Mutating a minibinder against a bacterial NifU domain protein

The target was the bacterial NIF system FeS cluster assembly NifU N-terminal domain-containing protein.

Target sequence: MSDYKDIIIDHYKNPRNFGSLDDADINMDESNASCGDMIQIQVKIGTRKEPGLPRSVRNEDEVIKEMKWRGVGCAISTAAASMLSEKIVGMSKKELEDFGENGIVEMLGGEVNAGRMKCATLAFRGLLKIFETHE

Starting binder sequence: PPDSELTLDEYFARDTEAEEHFREAKRWDAEGERIGREAQRRALAGELTIEEVRAIFAAALEQIDDARTRLFIEYRFEKYIEAIRAQQ

Predicted complex (target, then binder):
Amino acid sequence: MSDYKDIIIDHYKNPRNFGSLDDADINMDESNASCGDMIQIQVKIGTRKEPGLPRSVRNEDEVIKEMKWRGVGCAISTAAASMLSEKIVGMSKKELEDFGENGIVEMLGGEVNAGRMKCATLAFRGLLKIFETHE
Amino acid sequence: PPDSELTLDEYFARDTEAEEHFREAKRWDAEGERIGREAQRRALAGELTIEEVRAIFAAALEQIDDARTRLFIEYRFEKYIEAIRAQQ
């Protein structure tokens, strides 16, 4: 079995960051209409403390400090949300956008076919919306 | 065949525990929605207090064995509580 299959199975059976987040800055619900998968995402937002940045860059890099999530969905959506919950800590909006759906495919080691992409991207789509609603 | 030869779809299709958990989760997603909508209807009709609604929701949550499912249904029930309070 490939390392990615074992990793995905582990994240399904032992989902990381599953639960609720006290005093979350943002709550975001997302769903997959084709199969009825649903996810709630809660995050804390902070700023990246990078010394030496020019003043023209200030306040551009709000980043995800912490994520918790809950959901009802297939094994792929669960595993993807779990893996993503660890990977996105420290990412800004731009970094998340650059990660993209291709980043989801790479994160899962190509173990997800086209028919599973909506399941695989559920949490990612919710995360992108967080920055749209948080000013 | 050994697990190393299976696709992820094949692996999860043969995992009876995962299949049972998924089926139970979908059942409770639907059942939780029905419970929430009925409690909301009764509360807005003046038939239930918010405390009686919370008791109904607590009793339903106790029937859910899977912790992941229970946490998600708990979230849905809190959305119904919020909706009831907003409409009072």
């Amino acid at each position: 079995m490939s390392d990615y299959k074992d990793i995905i199975i582990d994240h399904y059976k032992n989902p990381r960051n599953f639960g609720s987040l006290d005093d979350a800055d943002i709550n975001m619900d997302e769903s997959n209409a084709s199969c009825g998968d649903m996810i709630q995402i809660q995050v804390k937002i902070g700023t990246r403390k990078e010394p030496g940045l020019p003043r023209s860059v200030r306040n551009e890099d709000e980043v995800i400090k912490e994520m918790k999530w809950r959901g009802v969905g297939c094994a792929i959506s669960t595993a993807a949300a779990s893996m993503l919950s660890e990977k996105i800590v420290g990412m800004s909006k731009k970094e998340l956008e650059d990660f993209g759906e291709n980043g989801i495919v790479e994160m899962l080691g190509g173990e997800v076919n086209a028919g599973r992409m909506k399941c695989a991207t559920l949490a990612f789509r919710g995360l992108l919306k967080i920055f749209e609603t948080h000013e | 065949p050994p697990d190393s030869e299976l696709t992820l779809d094949e692996y999860f299709a043969r995992d009876t525990e995962a299949e049972e958990h998924f089926r139970e989760a979908k059942r409770w997603d639907a059942e939780g929605e029905r419970i929430g909508r009925e409690a909301q209807r009764r509360a807005l009709a003046g038939e239930l207090t918010i405390e009686e609604v919370r008791a109904i929701f607590a009793a339903a949550l106790e029937q859910i064995d899977d912790a992941r499912t229970r946490l998600f249904i708990e979230y849905r029930f809190e959305k119904y509580i919020e909706a009831i309070r907003a409409q009072q």

Every structure and binding outcome here was predicted by computer rather than measured.

Mutant 1. We begin with A to L at position 18, in the binder's second helix, where alanine rested against the target's Y12. Computed binding went down, and alanine stayed. The mutant could not be placed reliably on the target, so it is only an inference that leucine was too bulky for the space beside Y12.

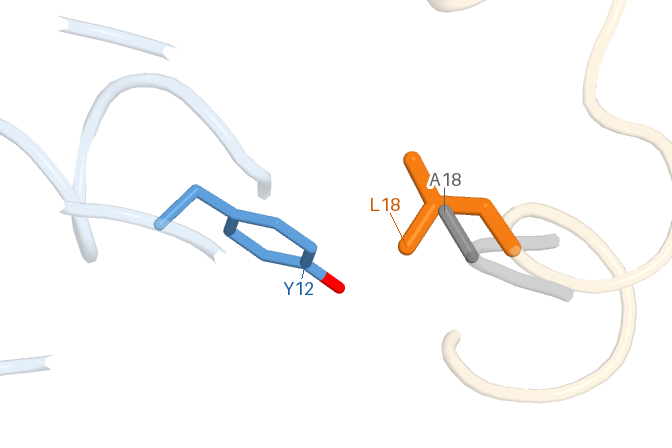
A to L at binder position 18 beside target Y12, with the old side chain gray, the new one orange and the target blue. Only one of the repeated predictions is pictured each time, with dashes for its possible hydrogen bonds; only those that persist from model to model count as bonds in the text.

Mutant 2. Next came F to H at position 72, in the fourth helix, where the phenyl ring lay against target M38, R70, G71 and V72. Computed binding held about level, and phenylalanine was retained. Histidine still touched G71 and V72 but traded M38 and R70 for a hydrogen bond to target Q40, while binder R68 gained one to the backbone of target K13. The polar gains may have offset the lost packing.

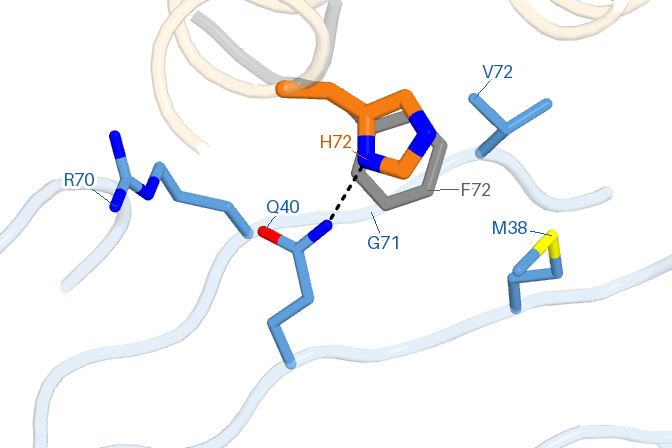
F to H at binder position 72, with target M38, Q40, R70, G71 and V72.

Mutant 3. In the first helix, D to I at position 9 replaced an aspartate that formed a salt bridge with target R116. Computed binding fell, and the mutation was dropped. No dependable bound structure emerged, but a branched hydrocarbon was plausibly a poor neighbour for the charged arginine.

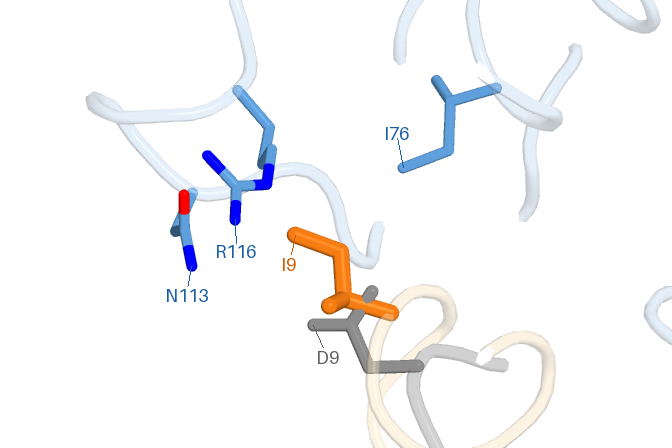
D to I at binder position 9, with target I76, N113 and R116.

Mutant 4. R to Q at position 68 changed a fourth-helix arginine that lay against target P15 and F18 and hydrogen-bonded to the backbone of Y12. This sent computed binding down, so arginine remained. The new contacts were uncertain. Glutamine is shorter and uncharged, and may have lacked the reach or the charge that suited this site.

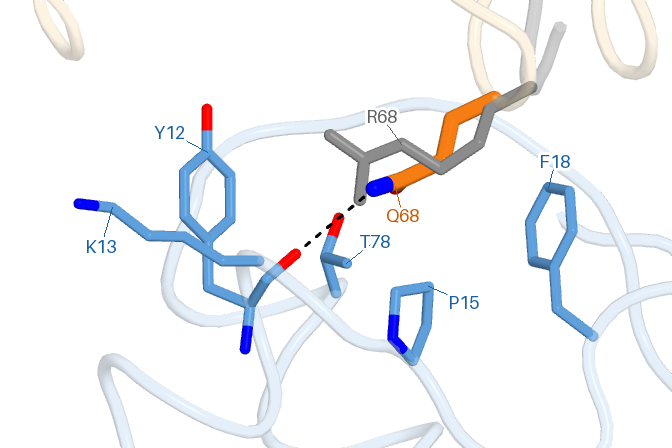
R to Q at binder position 68, with target Y12, K13, P15 and F18.

Mutant 5. Back in the first helix, L to K at position 8 replaced a leucine nestled among target K5, I8, I9, I76 and E111. Computed binding dropped, and leucine was kept. The prediction gave no trustworthy arrangement of the pair, though burying a charge among isoleucines, close to another lysine, would probably be costly.

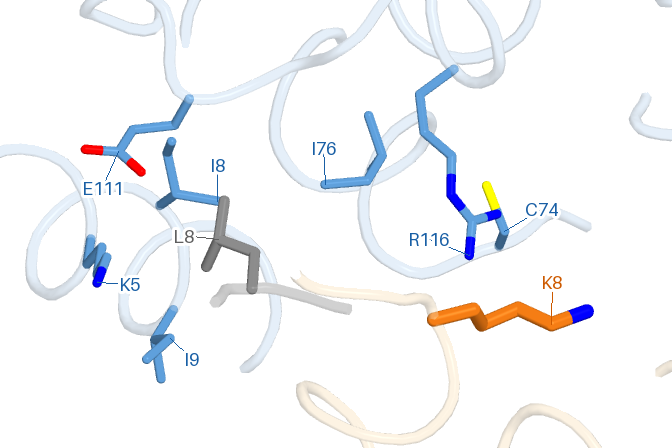
L to K at binder position 8, overlaid on the earlier design's pose, with target K5, I8, I9, I76 and E111.

Mutant 6. D to H at position 9 again replaced the aspartate paired with target R116. Computed binding was essentially unchanged, and aspartate stayed. Histidine lay against R116 without the salt bridge. Set beside the isoleucine result, this suggested that the bridge was dispensable if the replacement was polar and could still sit against the arginine.

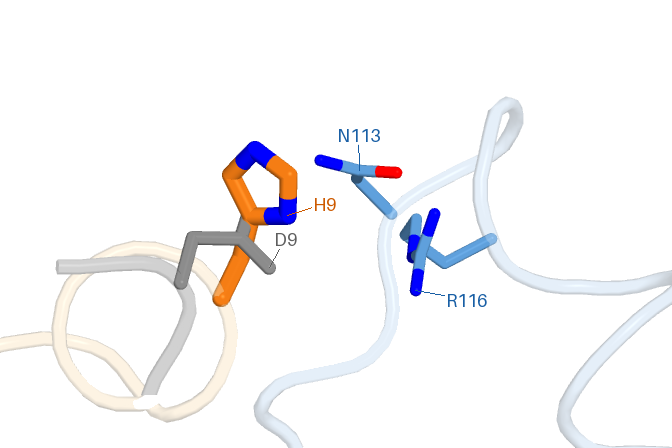
D to H at binder position 9, with target N113 and R116.

Mutant 7. A to W at position 25 altered a second-helix alanine that only grazed target V72. Computed binding declined, and tryptophan was not kept. Where this mutant would sit was unclear, but the large, rigid indole may not have fitted between the helix and the target's strand.

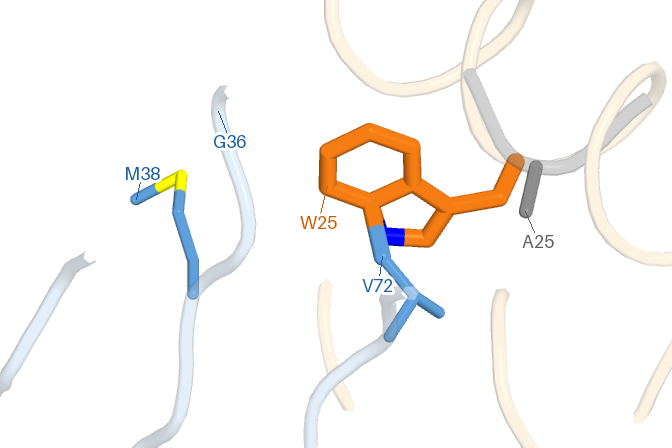
A to W at binder position 25, with target G36, M38 and V72.

Mutant 8. In the binder's opening loop, S to E at position 4 replaced a serine in faint contact with target K5. There was no real change in computed binding, so serine remained. Glutamate also just brushed K5, while binder A25 settled against target V72. No salt bridge formed, perhaps because the position was too peripheral.

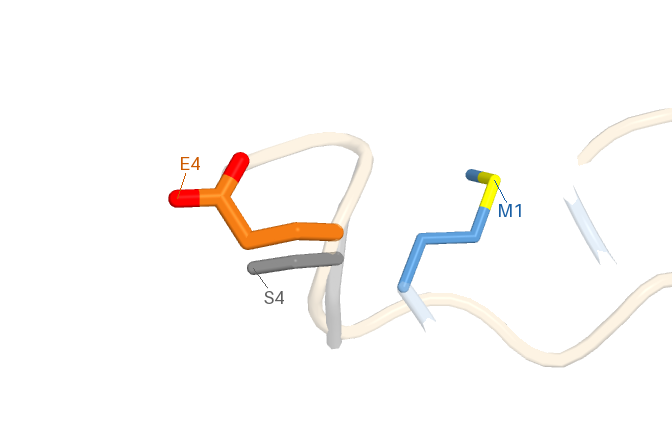
S to E at binder position 4, with target M1.

Mutant 9. F to W at position 12 enlarged a first-helix ring that touched target I9, Y12 and A75. Computed binding stayed about the same, and phenylalanine was retained. Tryptophan kept those neighbours and added I76. Elsewhere, binder A25 met target V72, and binder L8 lost contact with target E111. This patch apparently accepted either aromatic residue without rewarding the extra size.

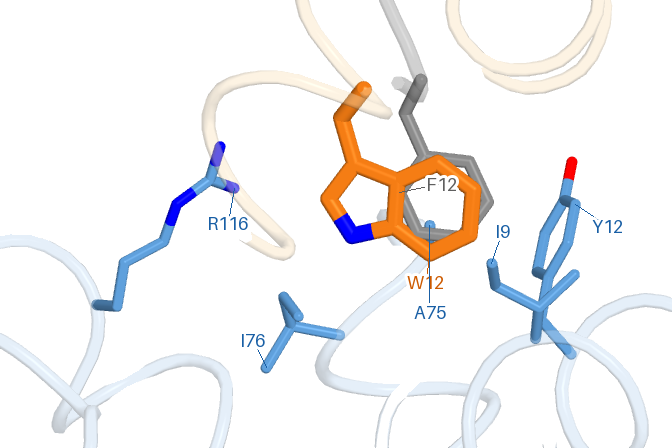
F to W at binder position 12, with target I9, Y12, A75 and I76.

Mutant 10. F to Y at position 22 added a hydroxyl to a second-helix ring lying on the target's loop residues G73 and C74. Computed binding went up, making this the best design so far. Tyrosine kept the loop contacts and also touched and hydrogen-bonded to target D37. Binder A25 and K26 gained packing against target V72, as did binder L71 against target R70. The hydroxyl probably helped by reaching a carboxylate while the ring went on doing its old job.

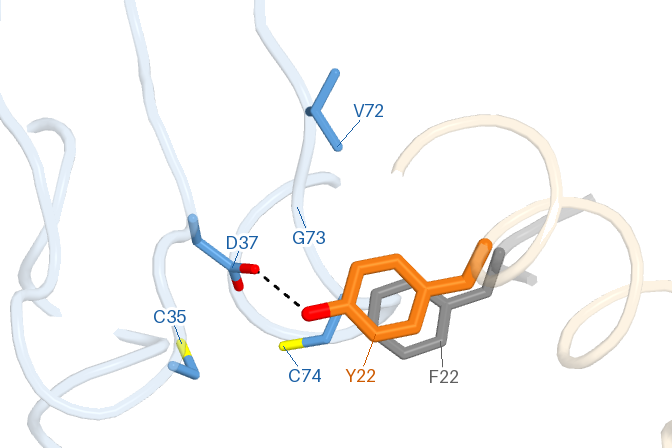
F to Y at binder position 22, with target D37, G73 and C74.

Mutant 11. With that tyrosine in place, R to D at position 68 reversed the charge of the residue lying along target P15 and F18. Computed binding went down sharply, and arginine stayed. No reliable contacts could be read. Together with the glutamine result, this suggested a preference for a long, positive side chain, and aspartate is both short and negative.

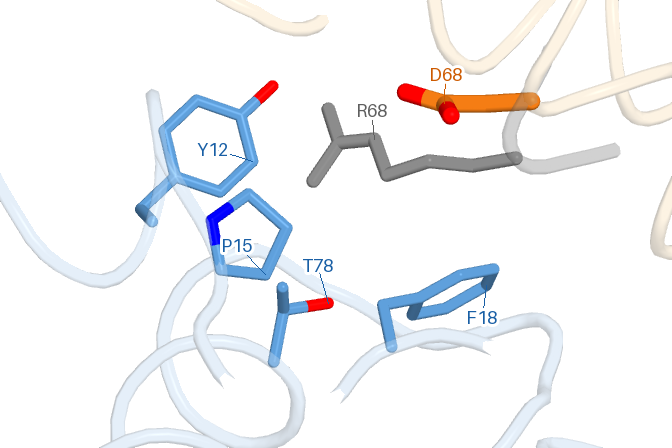
R to D at binder position 68, overlaid on the earlier design's pose, with target Y12, P15 and F18.

Mutant 12. L to S at position 71 replaced a fourth-helix leucine that touched target F18 and R70 and had a backbone hydrogen bond to R70. Computed binding rose, and serine was carried forward. It gave up the packing, kept the backbone bond and added a side-chain hydrogen bond to R70, while binder Y75 gained one to target N27. These polar contacts seemed to be worth more than leucine's bulk.

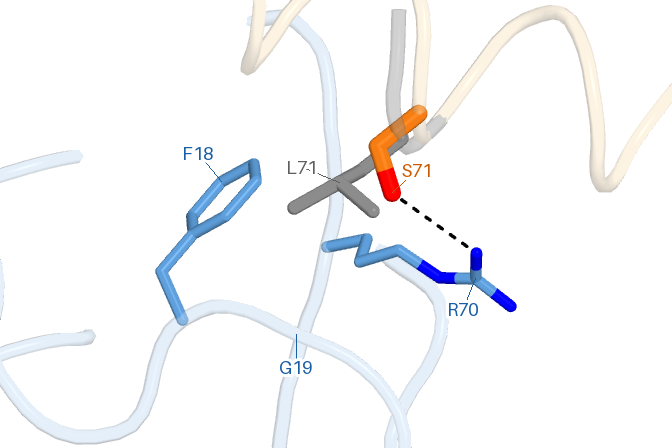
L to S at binder position 71, with target F18, G19 and R70.

Mutant 13. In the binder's second helix, D to L at position 29 changed an aspartate that scarcely reached target M38 and V72. The mutation raised computed binding and joined Y22 and S71 in the best design so far. Leucine rested against both residues, probably suiting their nonpolar side chains better than a carboxylate had. Binder R76 also met M38, and binder L8 gained a backbone hydrogen bond to target E111, although binder K79 lost its salt bridge to the target's own D29.

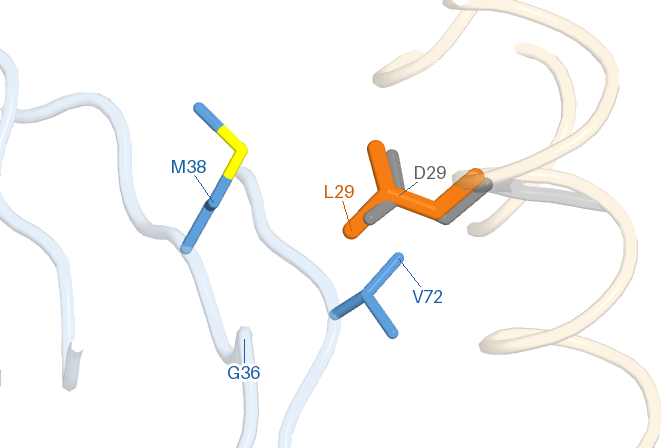
D to L at binder position 29, with target G36, M38 and V72.

Mutant 14. A to Q at position 25 lengthened the alanine that by now sat against target V72. Computed binding hardly moved, and alanine stayed. Glutamine touched the same valine, while the backbone hydrogen bond between binder L8 and target E111 disappeared. A flexible side chain could presumably find room where tryptophan could not, but it brought no advantage.

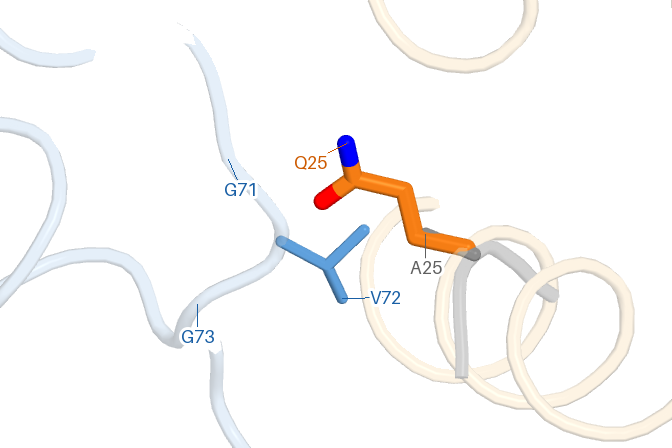
A to Q at binder position 25, with target G71, V72 and G73.

Mutant 15. S to G at position 71 removed the serine that hydrogen-bonded to target R70 through both backbone and side chain. Computed binding went down, so serine was kept. Glycine made neither bond and only skimmed R70. Since serine had also outperformed leucine, its hydroxyl was likely useful, and glycine may have loosened the helix as well.

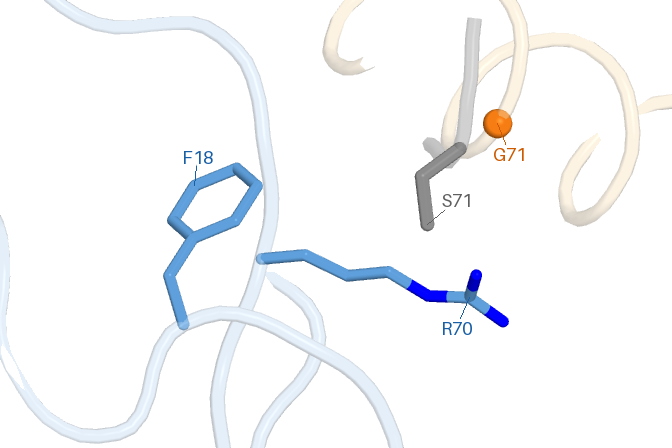
S to G at binder position 71, with target F18 and R70.

Mutant 16. Y to M at position 75 replaced a fourth-helix tyrosine that hydrogen-bonded to target N27 and D29 and lay against target D29, Q40 and R70. Computed binding fell, and tyrosine remained. Methionine kept only the packing against Q40 and R70. Binder K79 regained its salt bridge to target D29, but that apparently could not make up for losing the ring and its hydroxyl.

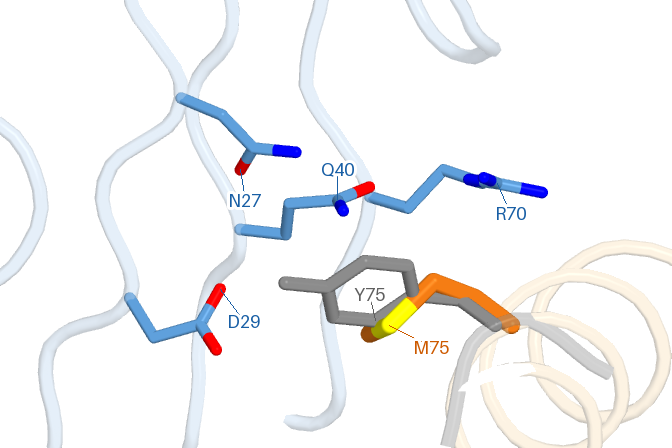
Y to M at binder position 75, with target N27, D29, Q40 and R70.

The best design overall carried F to Y at position 22, D to L at position 29 and L to S at position 71. Its computed binding was far above that of the start, and its interface was predicted with confidence.

Final binder sequence: PPDSELTLDEYFARDTEAEEHYREAKRWLAEGERIGREAQRRALAGELTIEEVRAIFAAALEQIDDARTRSFIEYRFEKYIEAIRAQQ

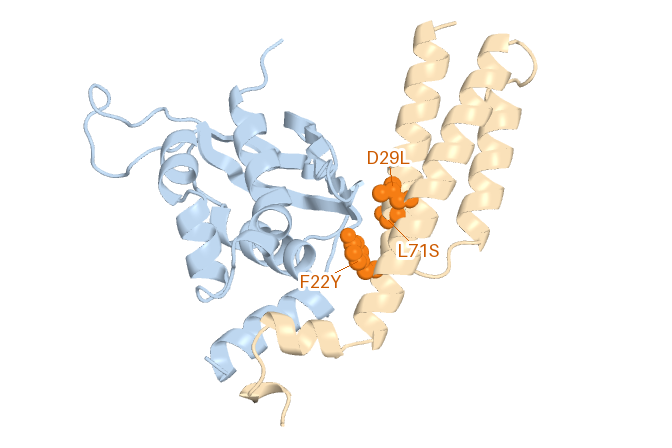
The final complex, with the target pale blue, the binder pale orange and the side chains that differ from the start as orange spheres.

So what did this target want from a binder? The predictions favored nonpolar side chains on its nonpolar patches: leucine at binder position 8 against target I8 and I76, an aromatic ring at 12 against Y12 and A75, and leucine at 29 against M38 and V72. Phenylalanine at 72 shared that last patch, though histidine did about as well. Facing polar target residues, they favored hydroxyls: tyrosine at 22 for D37, serine at 71 for R70, and tyrosine at 75 for N27 and D29. They also favored arginine at 68 along target P15 and F18, and aspartate or histidine at 9 beside target R116.

On the binder side, the predictions argued against crowding position 18 with leucine or 25 with tryptophan, and against lysine at 8, isoleucine at 9, glycine at 71 and methionine at 75. They disfavored glutamine at 68 too, and aspartate there most of all.